# Editing a minibinder against a response regulatory domain

The target is a response regulatory domain-containing protein from Pseudomonadota.

Target sequence: MKLLLAEDDLRNRDMLSRRLRRRGLDVIEAVDGLEAVSAAQQSSPDIILMDLAMPNMNGWDAIERIRSHDVSTPIIVLTAHSLNGERARALSLGAQAYLTKPVDFDALLDTLEKLANP

Starting minibinder: NMMIDKLKKILMAFAETENDRKVTEMIINDLKFISKYRPELGQKFANQLMEVIETSKTPEELFERVAKLAMLVQYAAVLVEEEVEREKKRRNN

Folding the sequences together gives this model.
């Protein structure tokens, strides 16, 4: 499984990448929304893990840009806050799941399994 | 161990949302793991958590700060886990 991880915080990105790679996933890292959009187009990932608060292009704009060309690749949103408006907005833009930080890795793995095997 | 259990009880007493309880379980479990294999590092993080509890003015401020500390502790736990696994492989080979 090829996963695109878009996260600007080095510690969170490295933490998630290490745990995902130990589970046998092929992880492609992006440090902002611009890199995420580019990597989504060039690498054709099976699933996207997208942080909302990133520099240069935030996750909201990145999702919208990706969805203008790809309506099907599953997107999981990561956020520091569990606000009702953010969850509804993420789903309306075409995200399939919404998880809060710090990331519960068992919940992430369960979500990945469900989205990879619809 | 006794300190970490006390910290859990204090945080659970202030928890108002399910996310507060989730964050508490996560940081406490990671603290227990780190303390088992790297006791000095575990004590440093436990002291930091105690400071966050003692200096936060509201439950909202408390859990915002606990979530940030939990992410740092989570990263440390991943690194400790990898060190422990490397030590086991070296011993078995």
């Amino acid at each position: 499984m090829k996963l695109l991880l878009a996260e600007d915080d080095l510690r969170n990105r490295d933490m998630l990448s290490r745990r995902l790679r130990r589970r046998g996933l092929d992880v492609i890292e992006a440090v902002d929304g611009l890199e995420a959009v580019s990597a989504a187009q060039q690498s054709s990932p099976d699933i996207i893990l997208m942080d909302l608060a990133m520099p240069n292009m935030n996750g909201w704009d990145a999702i919208e840009r990706i969805r203008s060309h790809d309506v099907s690749t599953p997107i999981i949103v990561l956020t520091a806050h569990s606000l009702n408006g953010e969850r509804a907005r993420a789903l309306s833009l075409g995200a399939q799941a919404y998880l809060t930080k710090p990331v519960d890795f068992d919940a992430l793995l369960d979500t990945l399994e469900k989205l990879a095997n619809p | 161990n006794m300190m970490i259990d006390k910290l859990k009880k204090i945080l659970m007493a202030f928890a108002e949302t399910e996310n507060d309880r989730k964050v508490t379980e996560m940081i406490i479990n990671d603290l227990k793991f780190i303390s088992k294999y790297r006791p000095e590092l575990g004590q440093k993080f436990a002291n930091q958590l105690m400071e966050v509890i003692e200096t936060s003015k509201t439950p909202e401020e408390l859990f915002e700060r606990v979530a940030k500390l939990a992410m740092l502790v989570q990263y440390a736990a991943v690194l400790v886990e990898e060190e422990v696994e490397r030590e086991k492989k070296r011993r078995n080979n």

All structures and binding effects described here are computed predictions, and none has been measured.

## Binder helix 4 and the target's helical face

Q: The first trial changes E to K at position 81 of the binder, where E81 packs against the target's R22 and forms a salt bridge with it. How does this compare with the reference, the best design so far, which for now is the starting sequence?

A: Predicted affinity decreases sharply, and the edit is dropped. The variant cannot be placed on the target with confidence. Lysine probably turns an attraction to R22 into repulsion between positive charges.

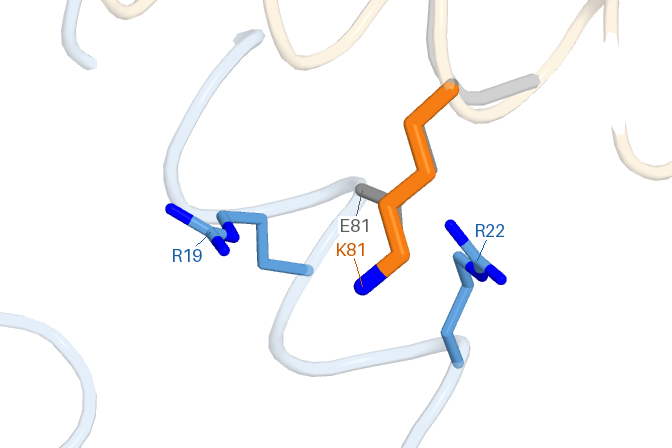
E to K at position 81, laid onto the reference pose, with the old side chain gray, the new one orange and target residues R19 and R22 blue. Throughout, dashed lines are the polar contacts of just the one model drawn; the text counts only contacts that most of the models share.

Q: Binder E82 lies against the target's R18 and pairs with its charge. What follows from E to F at position 82?

A: The variant is far inferior by the score, and its binding pose is uncertain. An aromatic ring can stack on arginine, but here it seems a poor substitute for a salt bridge.

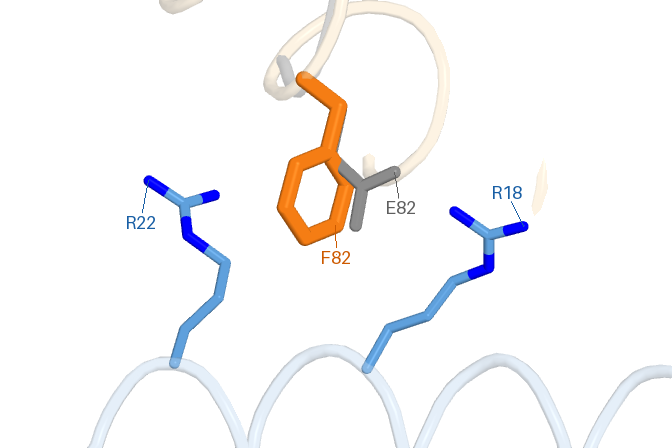
E to F at position 82, laid onto the reference pose beside target R18 and R22.

Q: Binder V78 sits against M15, R18 and R19 of the target. What does V to Q at position 78 do?

A: It brings a large decrease in predicted affinity, with no reliable pose. Methionine and the carbon stems of arginines offer a nonpolar surface, where a polar amide may give up water without finding hydrogen-bond partners.

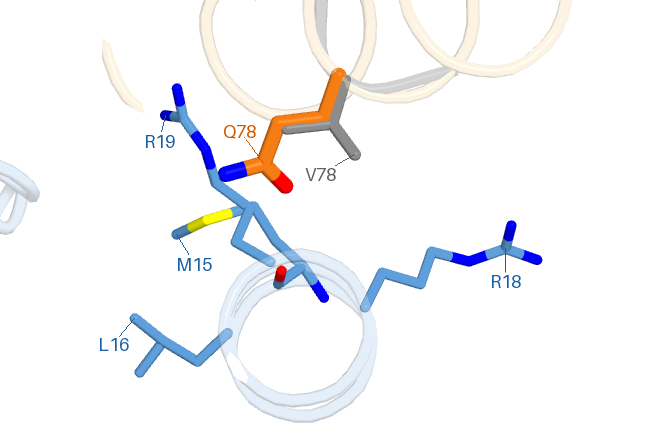
V to Q at position 78, overlaid on the reference pose with target M15, L16, R18 and R19.

Q: Binder Y75 touches the target's R11, D14 and M15 and hydrogen-bonds to D14. Y to F at position 75 removes just the hydroxyl. How does it fare?

A: By the score it is inferior, so tyrosine stays. F75 still meets R11 and D14, but the hydrogen bond and the M15 contact are gone, as is the packing of binder L79 on target R18. The hydroxyl likely both binds D14 and helps position the ring.

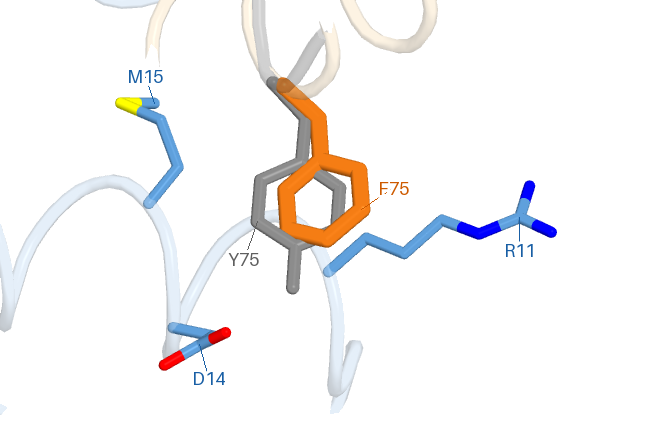
Y to F at position 75, with target R11, D14 and M15.

Q: Binder E85 makes a salt bridge with the target's R22. What happens with E to S at position 85?

A: Predicted affinity is essentially unchanged, and the reference keeps E85. Serine has no lasting contact with the target, and binder E81 stops packing on R22. The salt bridge from position 85 appears to add little, perhaps because E81 already supplies a charge partner.

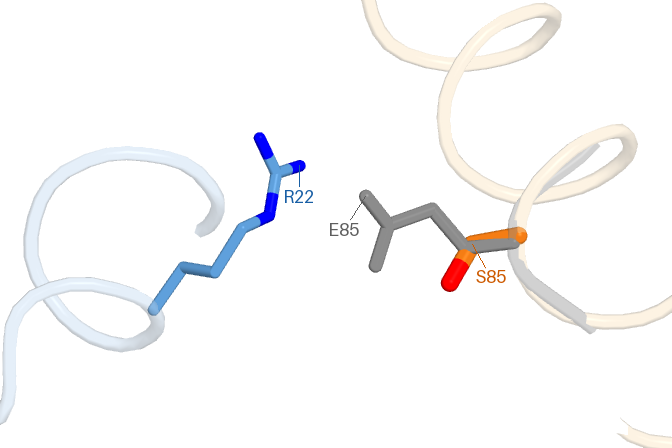
E to S at position 85, next to target R22.

Q: Binder Q74 rests on the target's M15 and hydrogen-bonds to the backbone of V103. What is the effect of Q to D at position 74?

A: The design becomes much inferior by the score, and no convincing complex emerges. Aspartate is shorter and its side chain cannot donate a hydrogen bond, so it probably loses the backbone link while putting a charge against methionine.

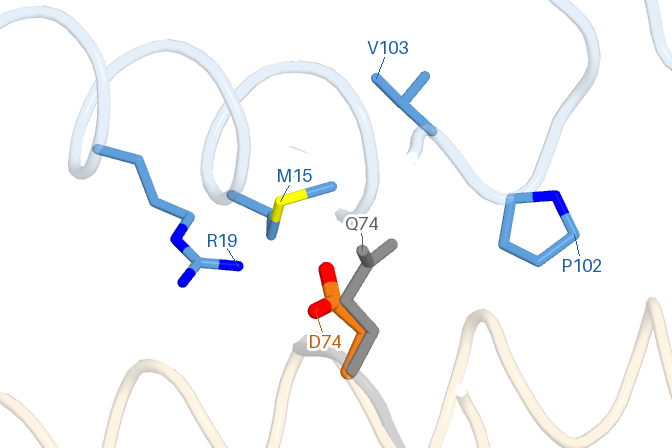
Q to D at position 74, laid onto the reference pose among target M15, R19, P102 and V103.

Q: Binder M71 packs against the target's K101 and P102. How does M to K at position 71 turn out?

A: Predicted affinity decreases steeply, and the model settles on no dependable pose. Although the two side chains are similar in length, lysine likely brings an unwelcome positive charge next to K101, in a spot suited to nonpolar packing.

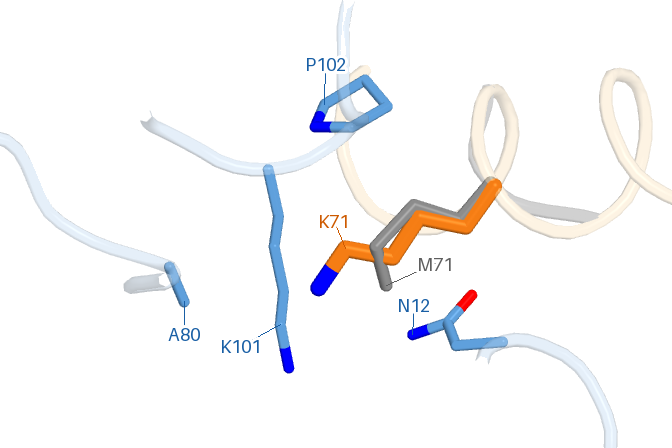
M to K at position 71, overlaid on the reference pose with target N12, A80, K101 and P102.

Q: Back at binder E85 and its salt bridge to target R22, what comes of E to M at position 85?

A: The variant is about level with the reference by the score and is not adopted. M85 packs on R22 in place of the charge pairing. With glutamate, serine and methionine performing alike, this position appears tolerant.

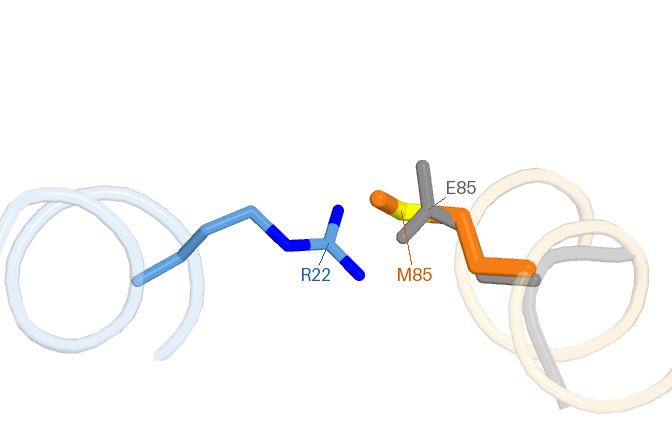
E to M at position 85, beside target R22.

## Around the target's P102 loop

Q: On binder helix 2, M26 covers the target's loop residues P102, V103 and D104. What does M to E at position 26 bring?

A: A large decrease in predicted affinity follows, leaving the pose in doubt. Glutamate would set a negative charge near D104 and give proline and valine a less suitable surface to pack against.

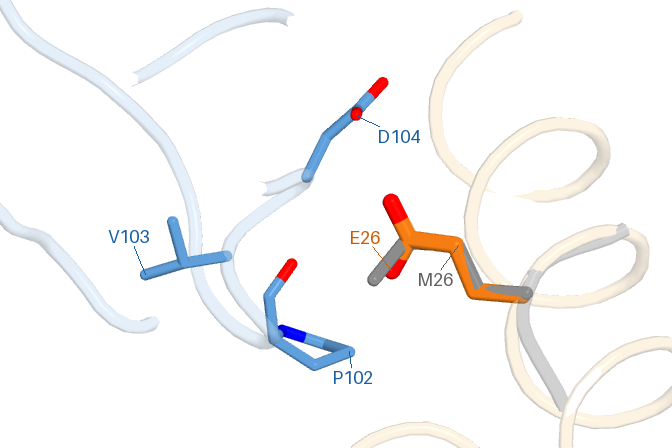
M to E at position 26, with target P102, V103 and D104.

Q: Binder A70, on helix 4, only grazes the target's P102. What happens with A to H at position 70?

A: This variant is greatly inferior by the score and yields no trustworthy pose. A faint contact need not mean spare room: the larger, polar ring may crowd P102 or neighbouring binder residues.

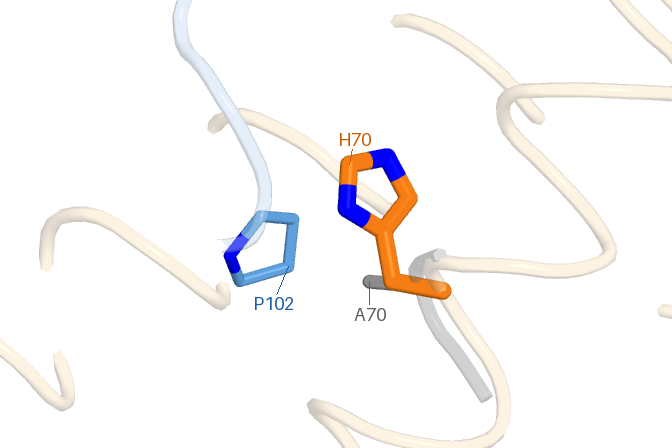
A to H at position 70, near target P102.

Q: The reference still has M26 against target P102, V103 and D104. How does M to D at position 26 compare?

A: Predicted affinity decreases heavily, again without a well-defined complex. Both acidic residues fare badly here, which suggests that the trouble lies in charge and lost nonpolar surface more than in the length of the acid.

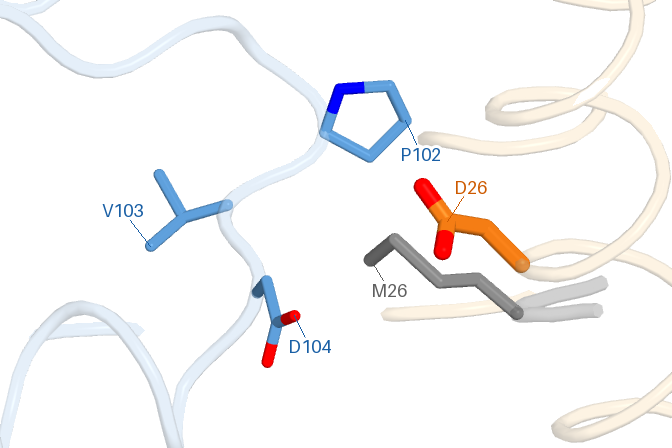
M to D at position 26, with target P102, V103 and D104.

## Binder helix 4, from the R11 side to P102

Q: Binder Y75 packs on target R11, D14 and M15, with its hydroxyl bonded to D14. What is the result of Y to D at position 75?

A: By the score the variant is far inferior, and its placement is unresolved. Aspartate might seem a partner for R11, but it removes the ring and probably repels D14. Phenylalanine's smaller penalty suggests that the ring has value apart from the hydroxyl.

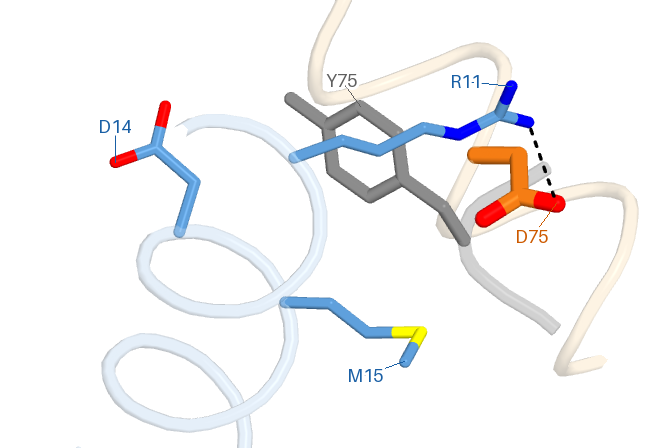
Y to D at position 75, with target R11, D14 and M15.

Q: Binder A67 lightly brushes the target's P102. What does A to R at position 67 do?

A: Predicted affinity hardly moves, so alanine is retained. R67 packs on P102, while binder K22 loses its hydrogen bonds to T100 and to the backbones of T100 and P102. The gain and loss may cancel, or neither may matter much.

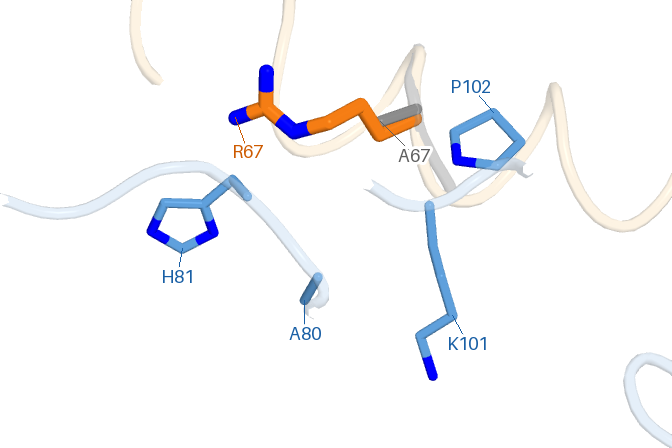
A to R at position 67, with target A80, H81, K101 and P102.

## The P102 loop and the M15 patch

Q: The next trial replaces the binder methionine lying on target P102, V103 and D104, with M to I at position 26. How does it perform?

A: Predicted affinity increases, and this design becomes the reference. I26 packs on P102 and D104 but no longer on V103. Elsewhere, binder A70 now packs on P102 and binder E81 gains a salt bridge with target R19. A compact, less flexible nonpolar side chain may let the binder settle more closely against the loop.

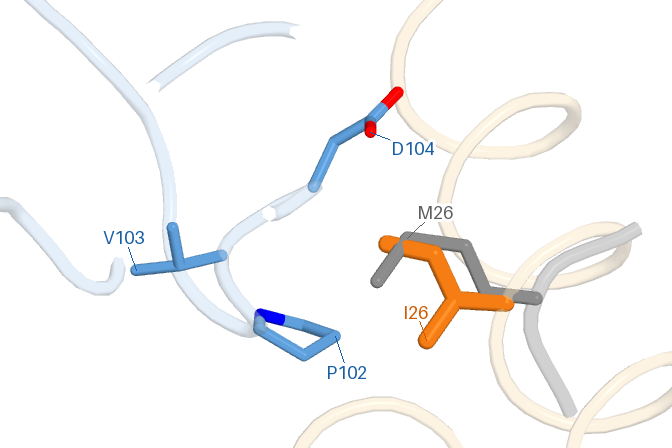
M to I at position 26, with target P102, V103 and D104.

Q: With I26 in place, binder V78 still contacts target M15, R18 and R19. What follows from V to F at position 78?

A: The variant is superior by the score and takes over as the reference, carrying both I26 and F78. Phenylalanine touches the same target residues as valine. Binder V23 stops packing on P102, E82 stops packing on R18, and the bridge from E81 to R19 disappears, so the contacts alone do not explain the gain. The broad ring plausibly covers methionine and the arginine stems more fully, with nonpolar surface that glutamine could not offer.

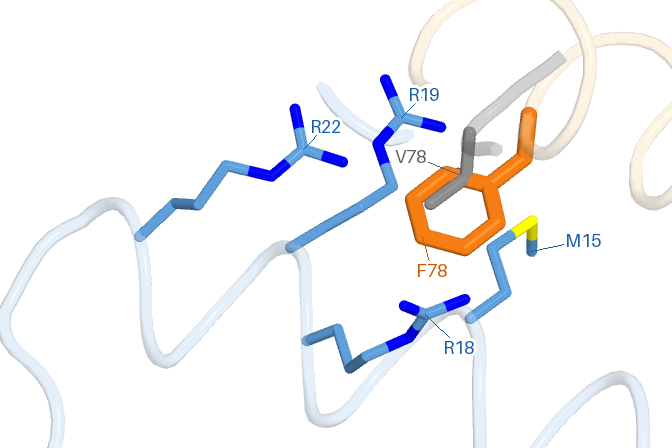
V to F at position 78, with target M15, R18, R19 and R22.

## Binder helix 2 and the target's T100 to D104

Q: Binder I26 now packs against target P102 and D104. What happens with I to K at position 26?

A: Predicted affinity decreases, and isoleucine stays. K26 touches only P102 and forms no salt bridge with D104. Binder N19 also stops packing on T100, and binder K22 loses its bonds to the T100 and P102 backbones. Since every charged residue tried here does poorly, the site appears to prefer nonpolar packing despite the nearby acid.

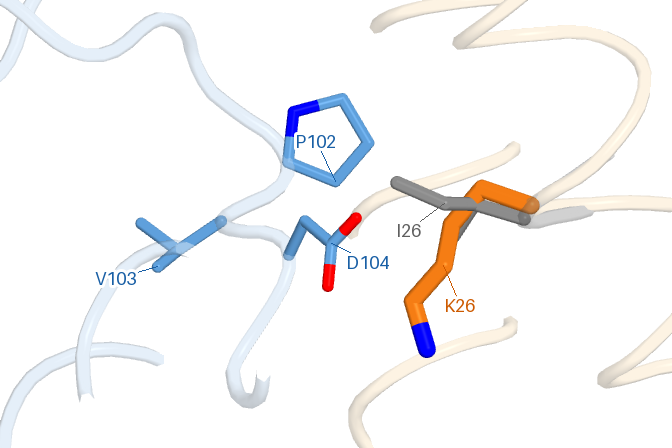
I to K at position 26, with target P102, V103 and D104.

Q: In the reference, binder N19 packs on target S82 and T100 and hydrogen-bonds to T100. How does N to R at position 19 fare?

A: The two designs are roughly tied by the score, and N19 is kept. R19 of the binder packs on T100 and hydrogen-bonds to the backbones of target A80 and K101. Binder K22 trades its hydrogen bonds with T100 and P102 for a salt bridge with D104. One polar network seems to replace another of similar worth.

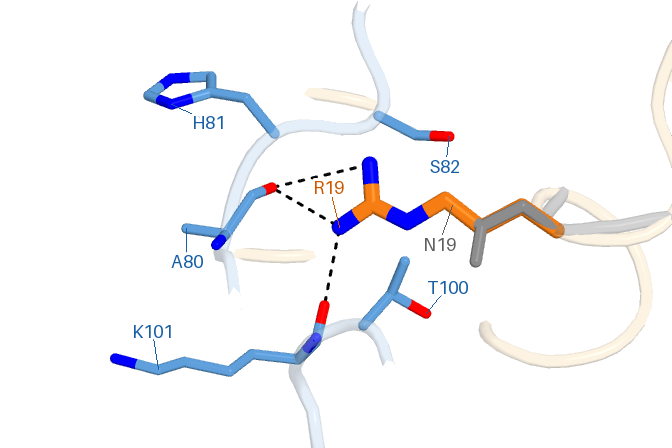
N to R at position 19, with target A80, H81, S82, T100 and K101.

## The whole interface

The best design overall combines M to I at position 26 with V to F at position 78. It is far superior to the starting design by the score, and its interface is predicted with confidence.

Final sequence: NMMIDKLKKILMAFAETENDRKVTEIIINDLKFISKYRPELGQKFANQLMEVIETSKTPEELFERVAKLAMLVQYAAFLVEEEVEREKKRRNN

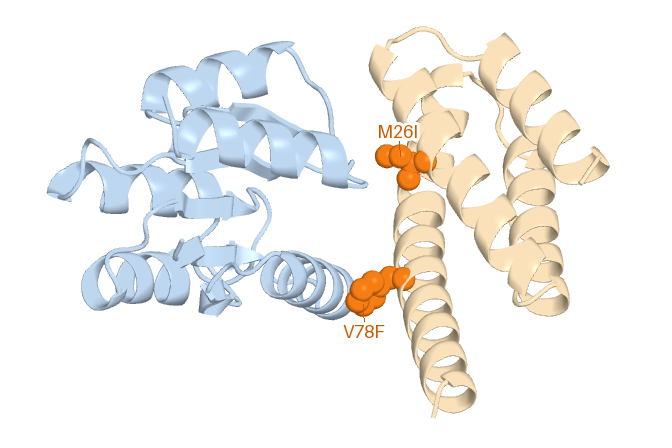
The final complex, with the target pale blue, the binder pale orange and the side chains that differ from the start as orange spheres.

Q: What does this target want from a binder?

A: The predictions favor nonpolar packing on two patches. Against the P102 loop, they favor isoleucine at binder position 26, methionine at 71 and a small alanine at 70. Against M15, R18 and R19, they favor a large nonpolar side chain at 78, with phenylalanine the best of those tried.

They also favor particular polar partners: Y75 bonded to target D14, Q74 reaching the V103 backbone, and acidic E81 and E82 paired with R22 and R18. Binder positions 19, 67 and 85 look more forgiving, and extra contacts there bring no clear predicted gain.

The predictions argue against charge at 26, lysine at 71 or 81, aspartate at 74 or 75, histidine at 70 and glutamine at 78, and against giving up either the hydroxyl at 75 or the acid at 82 in exchange for phenylalanine.